# Antibody substitutions against a bacterial response regulatory domain

A helix lysine, met by a cluster of antibody aspartates, marks this site on the target, a bacterial response regulatory domain-containing protein.

Target: MPLFNVMVIDDEIDFMETIVNRLQKRNLKAVGVGSGEEALKLIDQESFDVILLDIKMPGGMDGIETLREIKRRQPLAEVILLTGHASVETSIEGMKLGAFDYLLKPMKFEEVLIKMAAAFEKKALHEGKICGAKIQELRRPGDR

Starting antibody Fv: VH: QVQLQESGPGLVKPSETLSLTCTVSGFSVSGHDWHWVRQAPGKGLEWLGVIDDDGETYYNTPFTSRLTISVDTSKNQFSLKLSSVTAADTAVYYCARQVNTAFDHWGQGTLVTVSS VL: EIVLTQSPDFQSVTPKEKVTITCRASQSVYIQLHWYQQKPDQSPKLLIKHIPLLQSGIPSRFSGSGSGTDFTLTINSLEAEDAATYYCQQNYELPLTFGQGTKLEIK

This is the structural model for those sequences.
């Protein structure tokens, strides 16, 4: 049975690790990376269903450039942008480039799960897959 | 900057309980997964178990009846107890932090010898 | 339980040579494959995570590759300080497992 594959791209290691750990407890194959460059190395190794992408990453590739490369290499991967209050205009640009949706920081983990479930439903329908039980697992109440 | 330090008795008699503590500094023990790994002299690495950020424990199959891992957030420590030890439990014991599924920090290791 | 089998168990190598170490998993471990270096009387040290990602502070002569069940650690120009035992590890499913180790010695 294939697992729901997730990448979290964020240079804030504690935030990224928290999200990854919680996703793994829901039997998702989640991995975190701290830069767009690292993300693309993993994209070359494996396919991903949903990608959480921080728009503001210091250093090399910014979030918009990273999004463009992800969509070019894996067009069916659904990207959810993580944005701060100062980055809303950049999120609109990301939506035009094919991001699935965005979430404003700070956010509750439940909000992340809701957006991911919707993104996975879209990806599954596009690929002709039936993923109902796994999607219901993402929506299970009781997660904090 | 993160440092892990194992401590506990270096000699334990057969049938008794091996007890070790890992003191974490430079970072909070809360919010991470913490592992114990051991290495018998001249042998490879053997995973013993983990306590996760919710306090749930998972143990390697041979140890499920003898191993207890616990955390003490007030002391910023986590601990291992291995009951009913034999000479086969002689090893260097390591604590380790998991970040993003990899073990990015390891303690220095402590040798525990099980001998009469 | 996922068994990781490394090859070779032991290799005697000359400085500046290219060295490869393989790790084969008994089933797919996805991208959850990591490499550690352990020098004599020291703790293991994380070298490479998630197949190709180099840990911060690790020299660029180390690289990782592979997918699914077959993985390779490469040292592109061996230095004397690289004499150590190398372990692969999977964190795809419990119980976590390590390969048996590959010991590199300098000729």
């Amino acid at each position: 049975m294939p697992l729901f594959n997730v990448m979290v791209i964020d240079d804030e290691i504690d935030f990224m690790e928290t999200i990854v750990n919680r996703l793994q407890k829901r039997n998702l194959k989640a991995v975190g990376v701290g830069s767009g460059e690292e993300a693309l190395k993993l994209i070359d190794q494996e396919s991903f269903d949903v990608i959480l992408l921080d728009i503001k990453m210091p250093g090399g590739m910014d979030g918009i450039e990273t999004l463009r490369e992800i969509k070019r290499r894996q067009p069916l991967a659904e990207v959810i942008l993580l944005t701060g209050h100062a980055s809303v205009e950049t999120s609109i640009e990301g939506m035009k480039l094919g991001a699935f949706d965005y979430l404003l920081k700070p956010m509750k983990f439940e909000e992340v799960l809701i957006k991911m479930a919707a993104a996975f439903e879209k990806k599954a329908l596009h690929e002709g897959k039936i993923c109902g039980a796994k999607i219901q697992e993402l929506r299970r109440p009781g997660d904090r | 900057q993160v440092q892990l330090q194992e401590s506990g008795p270096g000699l334990v008699k057969p049938s008794e309980t091996l007890s070790l503590t890992c003191t974490v500094s430079g970072f909070s023990v809360s919010g991470h997964d913490w592992h114990w790994v051991r290495q018998a002299p001249g042998k490879g690495l053997e995973w013993l178990g983990v306590i996760d950020d919710d306090g749930e424990t998972y143990y390697n199959t041979p140890f499920t009846s003898r191993l207890t891992i616990s955390v003490d957030t007030s002391k910023n420590q986590f601990s291992l107890k291995l009951s009913s030890v034999t000479a086969a439990d002689t090893a260097v014991y390591y604590c380790a932090r998991q970040v993003n599924t990899a073990f990015d920090h390891w303690g220095q290791g402590t040798l525990v010898t099980v001998s009469s | 339980e996922i068994v990781l089998t490394q090859s070779p168990d032991f290799q005697s190598v000359t400085p500046k040579e290219k060295v490869t170490i393989t790790c084969r998993a008994s089933q797919s471990v996805y991208i959850q494959l990591h490499w550690y270096q352990q020098k004599p009387d020291q703790s293991p040290k994380l070298l490479i995570k998630h197949i190709p990602l180099l840990q911060s502070g690790i020299p660029s002569r180390f690289s990782g590759s592979g997918s699914g069940t077959d993985f390779t650690l490469t040292i592109n120009s061996l230095e004397a300080e690289d004499a150590a035992t190398y372990y692969c590890q999977q964190n795809y499913e419990l119980p976590l497992t390590f390969g048996q180790g590959t010991k590199l010695e300098i000729k």

All structures and binding outcomes here are computed, not measured. Heavy- and light-chain residues carry the prefixes H: and L:, target residues have none, and numbering is sequential along each chain. Each step tests a substitution against the parent sequence, the best design so far.

## Step 1: H:D54N

H:Asp54, in CDR-H2, rests against Lys25 and forms a salt bridge with it. Could you tell me whether H:D54N improves affinity?

Prediction: No, affinity drops sharply. The variant cannot be placed reliably on the target. Asparagine keeps the size but removes the charge, which suggests that the charge matters.

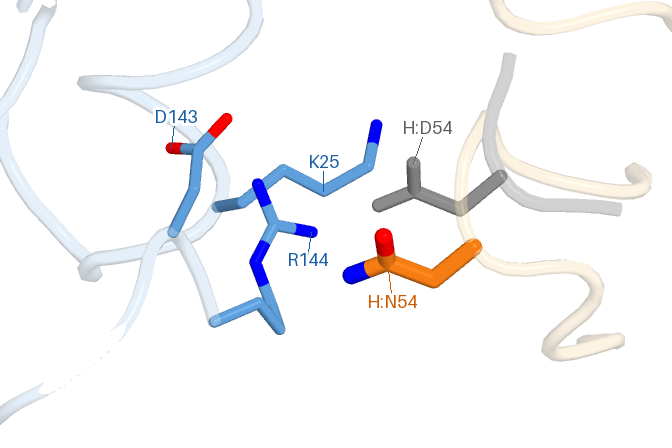
H:D54N, with the old side chain gray, the new one orange, and target residues Lys25, Asp143 and Arg144 blue. Here and below, any dashes link polar atoms that lie close in one sampled model; the discussion ignores those that don't recur across predictions.

## Step 2: H:G31R

H:Gly31, in CDR-H1, only grazes Asn21. How is binding affected by H:G31R?

Prediction: Positively, and by a wide margin. Arginine hydrogen-bonds to Thr18, probably because its long side chain spans a gap that glycine cannot. H:G31R joins the parent sequence.

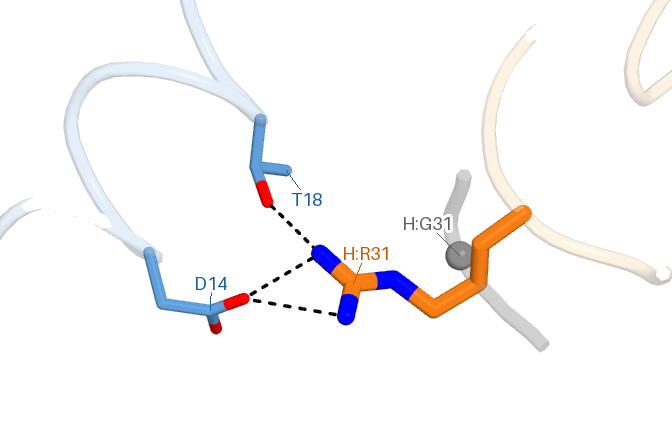
H:G31R with target residues Asp14 and Thr18.

## Step 3: H:V99Y

H:Val99, in CDR-H3, lies against Glu17 on a target helix. True or false: H:V99Y would boost affinity?

Prediction: False; affinity falls steeply. No dependable binding arrangement emerges. The tyrosine ring may be too bulky for a space that suits valine.

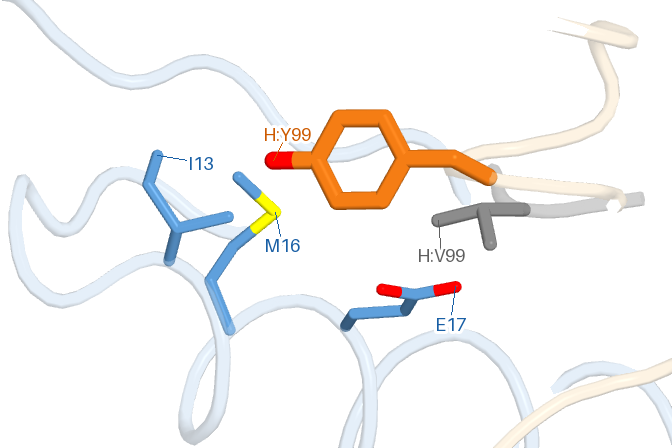
H:V99Y with target residues Ile13, Met16 and Glu17.

## Step 4: L:Y92Q

L:Tyr92, in CDR-L3, leans on Lys29 and hydrogen-bonds to it through its own backbone. With L:Y92Q, is binding tightened or loosened?

Prediction: Loosened, by the look of it. Glutamine hardly reaches Lys29, apparently giving up the ring's packing with nothing in exchange.

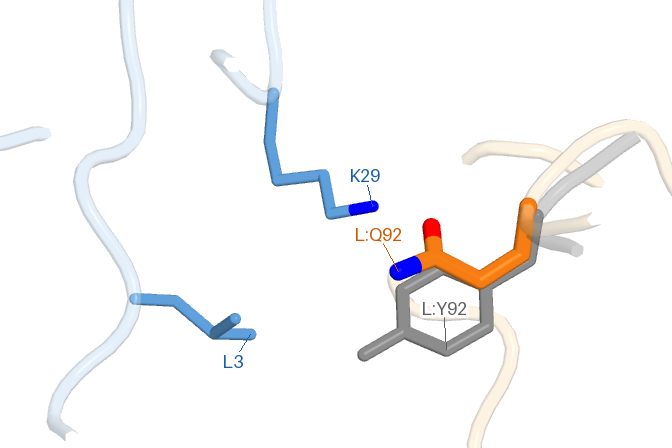
L:Y92Q with target residues Leu3 and Lys29.

## Step 5: H:D54E

In the current parent sequence, H:Asp54 has no consistent target contact. Does the H:D54E variant bind more tightly or more loosely?

Prediction: Much more loosely. Glutamate keeps the negative charge but places it near the target's Asp143, so the extra length probably brings repulsion.

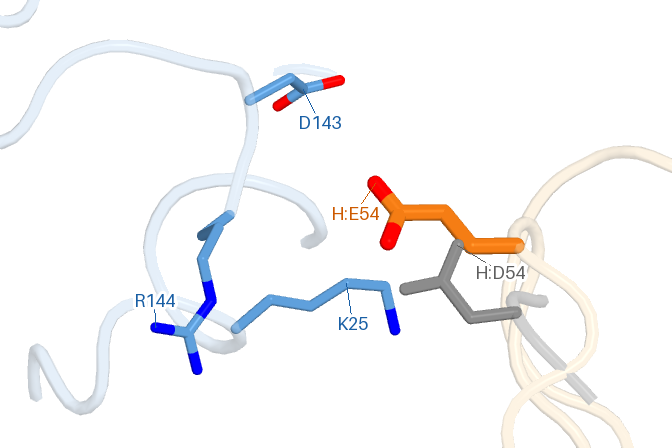
H:D54E with target residues Lys25, Asp143 and Arg144.

## Step 6: L:L53K

L:Leu53, in CDR-L2, nestles against the helical residues Glu38, Lys41 and Leu42. Could you say whether L:L53K improves affinity?

Prediction: No, affinity drops heavily. The variant's placement is uncertain. Leucine probably suits the nonpolar parts of these side chains, whereas lysine would bring a like charge toward Lys41.

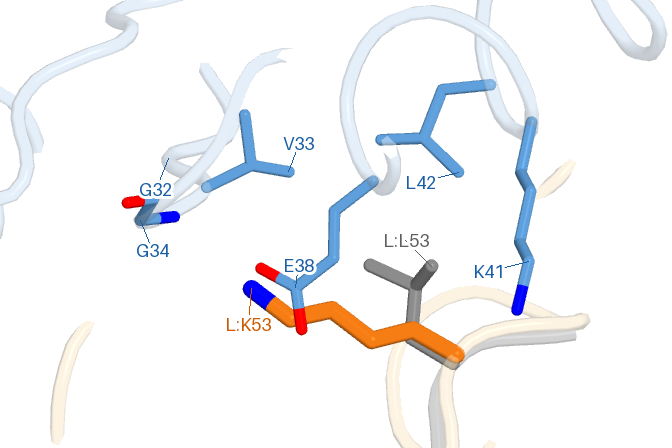
L:L53K, overlaid on the earlier design's pose, with target residues Glu38, Lys41 and Leu42.

## Step 7: H:N100M

H:Asn100, in CDR-H3, sits against Gly32 on a target strand and hydrogen-bonds to its backbone. How does H:N100M affect binding?

Prediction: Very negatively. The modelled complex has no trustworthy arrangement. Methionine lacks the amide, so the backbone hydrogen bond is presumably lost.

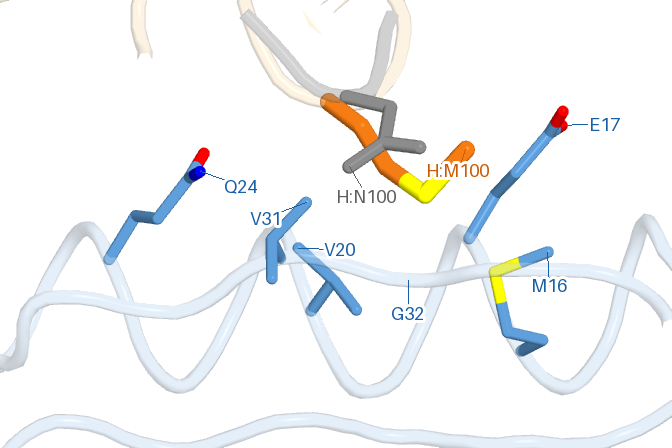
H:N100M with target residues Met16, Val20, Val31 and Gly32.

## Step 8: H:N100D

H:N100D swaps the same amide, bonded to the Gly32 backbone, for a carboxylate of similar shape. True or false: this would raise affinity?

Prediction: False; affinity goes far down. Again the binder finds no convincing position. Shape alone seems insufficient: aspartate cannot donate a side-chain hydrogen bond, and its charge is costly to bury.

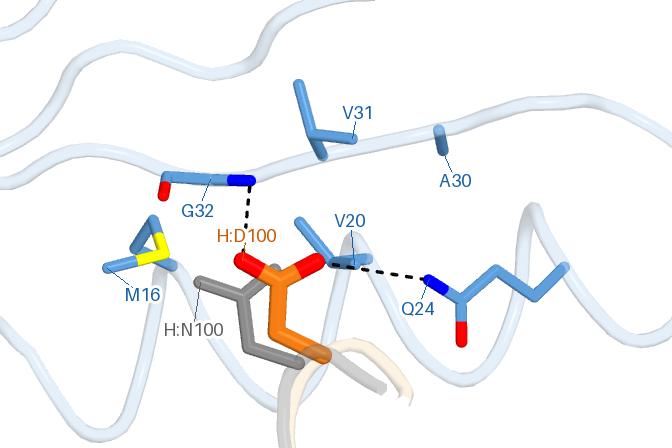
H:N100D with target residues Val20, Ala30, Val31 and Gly32.

## Step 9: L:P52V

L:Pro52, in CDR-L2, contacts Leu42 and Gln45. Does L:P52V tighten or loosen binding?

Prediction: It tightens it. Valine lies against Lys41 and Gln45, while elsewhere H:Asp52 stops packing against Lys25. The branched side chain may fit this helix better, or removing proline may relax the loop. L:P52V is carried forward.

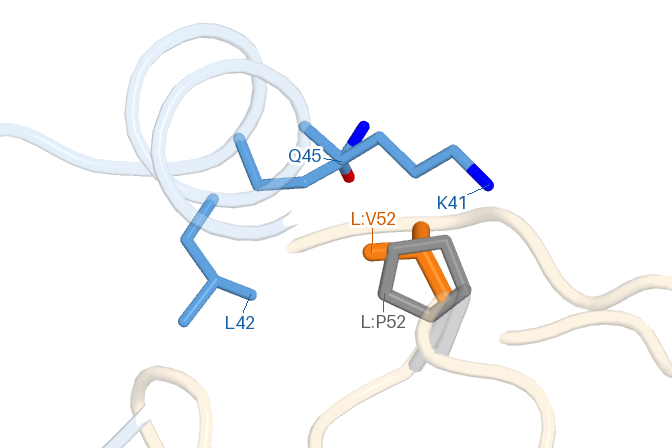
L:P52V with target residues Lys41, Leu42 and Gln45.

## Step 10: H:D33E

H:Asp33, in CDR-H1, forms a salt bridge with Lys25. Would the H:D33E variant bind more tightly or more loosely than the parent sequence?

Prediction: Neither; it binds about as well. Glutamate only brushes Asn21 and Lys25. This bridge seems dispensable, perhaps because other aspartates lie near the lysine. H:Asp33 stays.

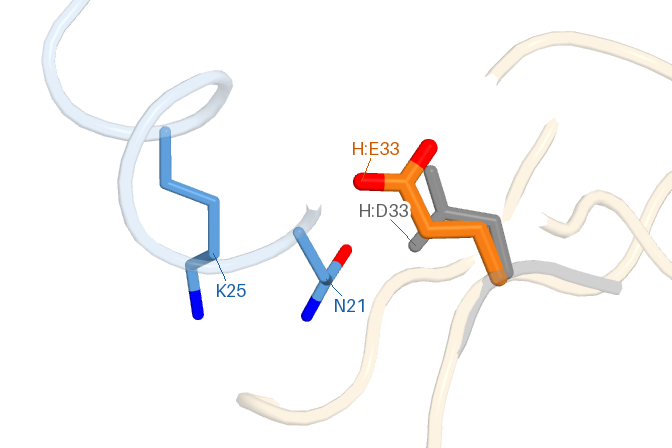
H:D33E with target residues Asn21 and Lys25.

## Step 11: L:I51L

L:Ile51, in CDR-L2, makes glancing contact with Gln45. May I ask whether L:I51L improves affinity?

Prediction: No, affinity is steady. Leucine meets Gln45 just as lightly, so neither isomer appears to contribute much. The parent sequence is unchanged.

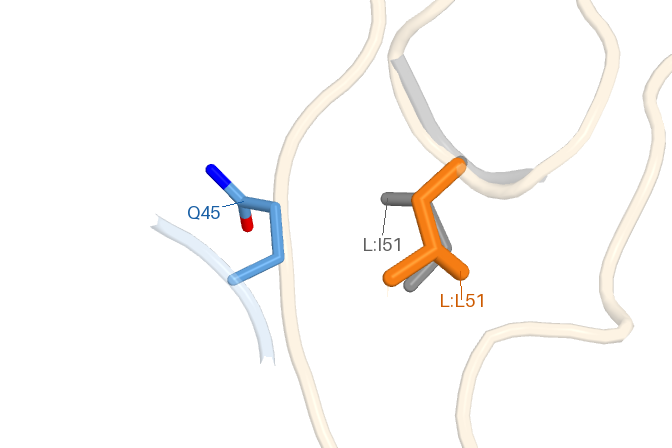
L:I51L with target residue Gln45.

## Step 12: L:H50G

L:His50, in CDR-L2, presses against Val31 on the target strand. What is the effect of L:H50G on binding?

Prediction: Strongly negative. Glycine manages only faint contact with Leu42. Removing the ring likely leaves a gap over Val31 and may make the loop more mobile.

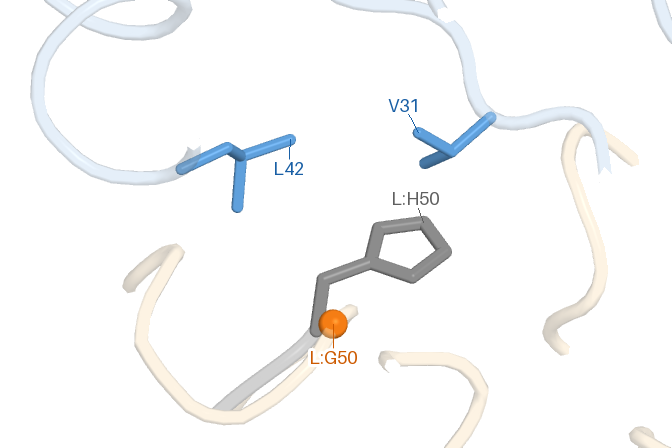
L:H50G with target residues Val31 and Leu42.

## Step 13: L:Y30R

L:Tyr30, in CDR-L1, lies against Asn5 and Glu46 and hydrogen-bonds to Asn5 and the Ser47 backbone. True or false: L:Y30R would boost affinity?

Prediction: False; affinity stays level. Arginine forms a salt bridge with Glu46, L:Ile31 trades Phe48 for Gln45, and H:Asp104 comes near the like-charged Glu17. Gains and losses plausibly cancel, and the substitution is not kept.

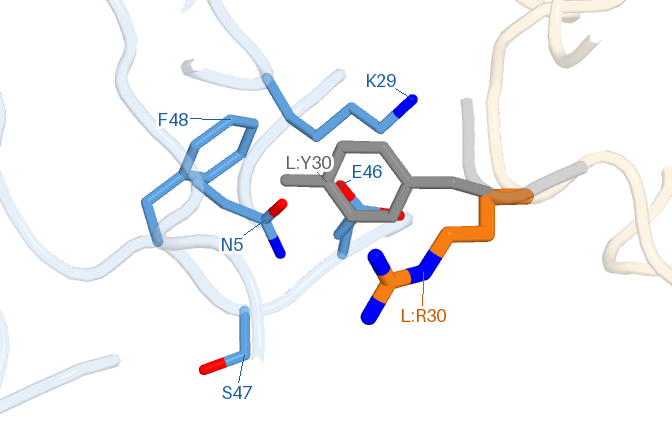
L:Y30R with target residues Asn5, Glu46, Ser47 and Phe48.

## Step 14: H:R31H

H:Arg31 hydrogen-bonds to Thr18. With H:R31H, is binding tightened or loosened?

Prediction: Loosened, it appears. Histidine makes no lasting target contact. Like glycine, it probably lacks the reach to engage Thr18.

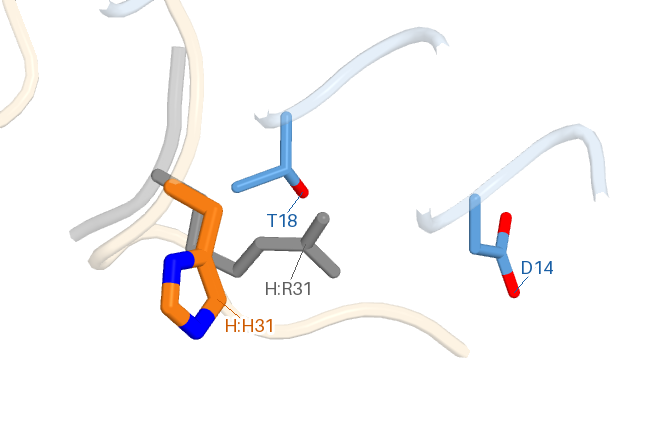
H:R31H with target residues Asp14 and Thr18.

## Step 15: L:Y30G

L:Y30G removes the tyrosine side chain that touches Asn5, Glu46 and Ser47. Would you tell me whether this variant binds more tightly or more loosely?

Prediction: More tightly than the parent sequence. Glycine scarcely meets Glu46, but neighboring L:Ile31 gains packing against Leu42 and Gln45. A smaller, more flexible residue may let the isoleucine settle against the helix. L:Y30G is carried forward.

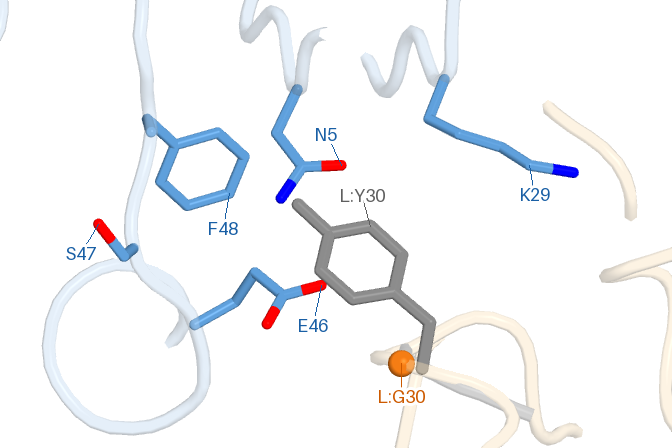
L:Y30G with target residues Asn5, Glu46, Ser47 and Phe48.

## Step 16: L:Y92D

L:Tyr92 still holds Lys29 through packing and a backbone hydrogen bond. Could you tell me whether L:Y92D improves affinity?

Prediction: No, affinity is about the same. Aspartate forms a salt bridge with Lys29, which may repay the lost contacts as neutral glutamine does not. Tyrosine stays.

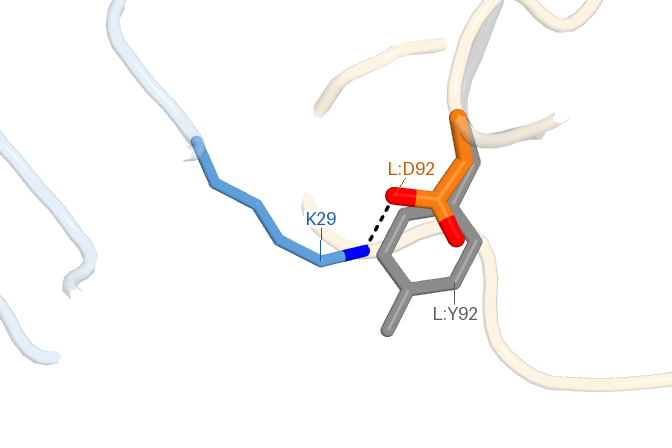
L:Y92D with target residue Lys29.

## The design with H:G31R, L:P52V and L:Y30G

The best design in the series carries these three substitutions and is predicted to bind far better than the start.

Final sequence: VH: QVQLQESGPGLVKPSETLSLTCTVSGFSVSRHDWHWVRQAPGKGLEWLGVIDDDGETYYNTPFTSRLTISVDTSKNQFSLKLSSVTAADTAVYYCARQVNTAFDHWGQGTLVTVSS VL: EIVLTQSPDFQSVTPKEKVTITCRASQSVGIQLHWYQQKPDQSPKLLIKHIVLLQSGIPSRFSGSGSGTDFTLTINSLEAEDAATYYCQQNYELPLTFGQGTKLEIK

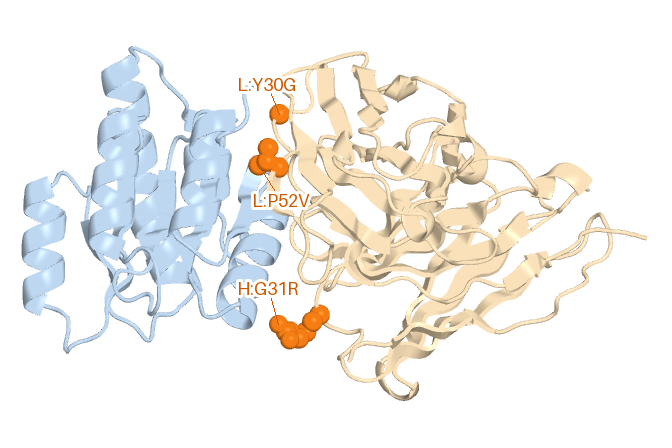
The whole final complex, with the target pale blue, the binder pale orange, and the side chains that differ from the start as orange spheres.

What does this target want from a binder?

Along the helix bearing Thr18 and Lys25, the predictions favor a long hydrogen-bond donor, H:Arg31, and a compact side chain, H:Val99, against Glu17. They also favor short acids: in the final model, H:Asp53 and H:Asp54 both pair with Lys25, and H:Asp54 also reaches Arg144. On the strand, they favor the neutral amide of H:Asn100 at the Gly32 backbone and the ring of L:His50 over Val31.

Around Leu42, the preference is for aliphatic packing from L:Ile31, L:Val52 and L:Leu53, with L:Gly30 apparently making room. Lys29 is served about equally by L:Tyr92 or L:Asp92.

The predictions argue against neutralizing or lengthening H:Asp54, shortening H:Arg31, putting a bulky ring in place of H:Val99, or replacing the amide of H:Asn100. In the light chain, they disfavor stripping L:His50 to glycine, giving L:Leu53 a positive charge, or exchanging L:Tyr92 for glutamine.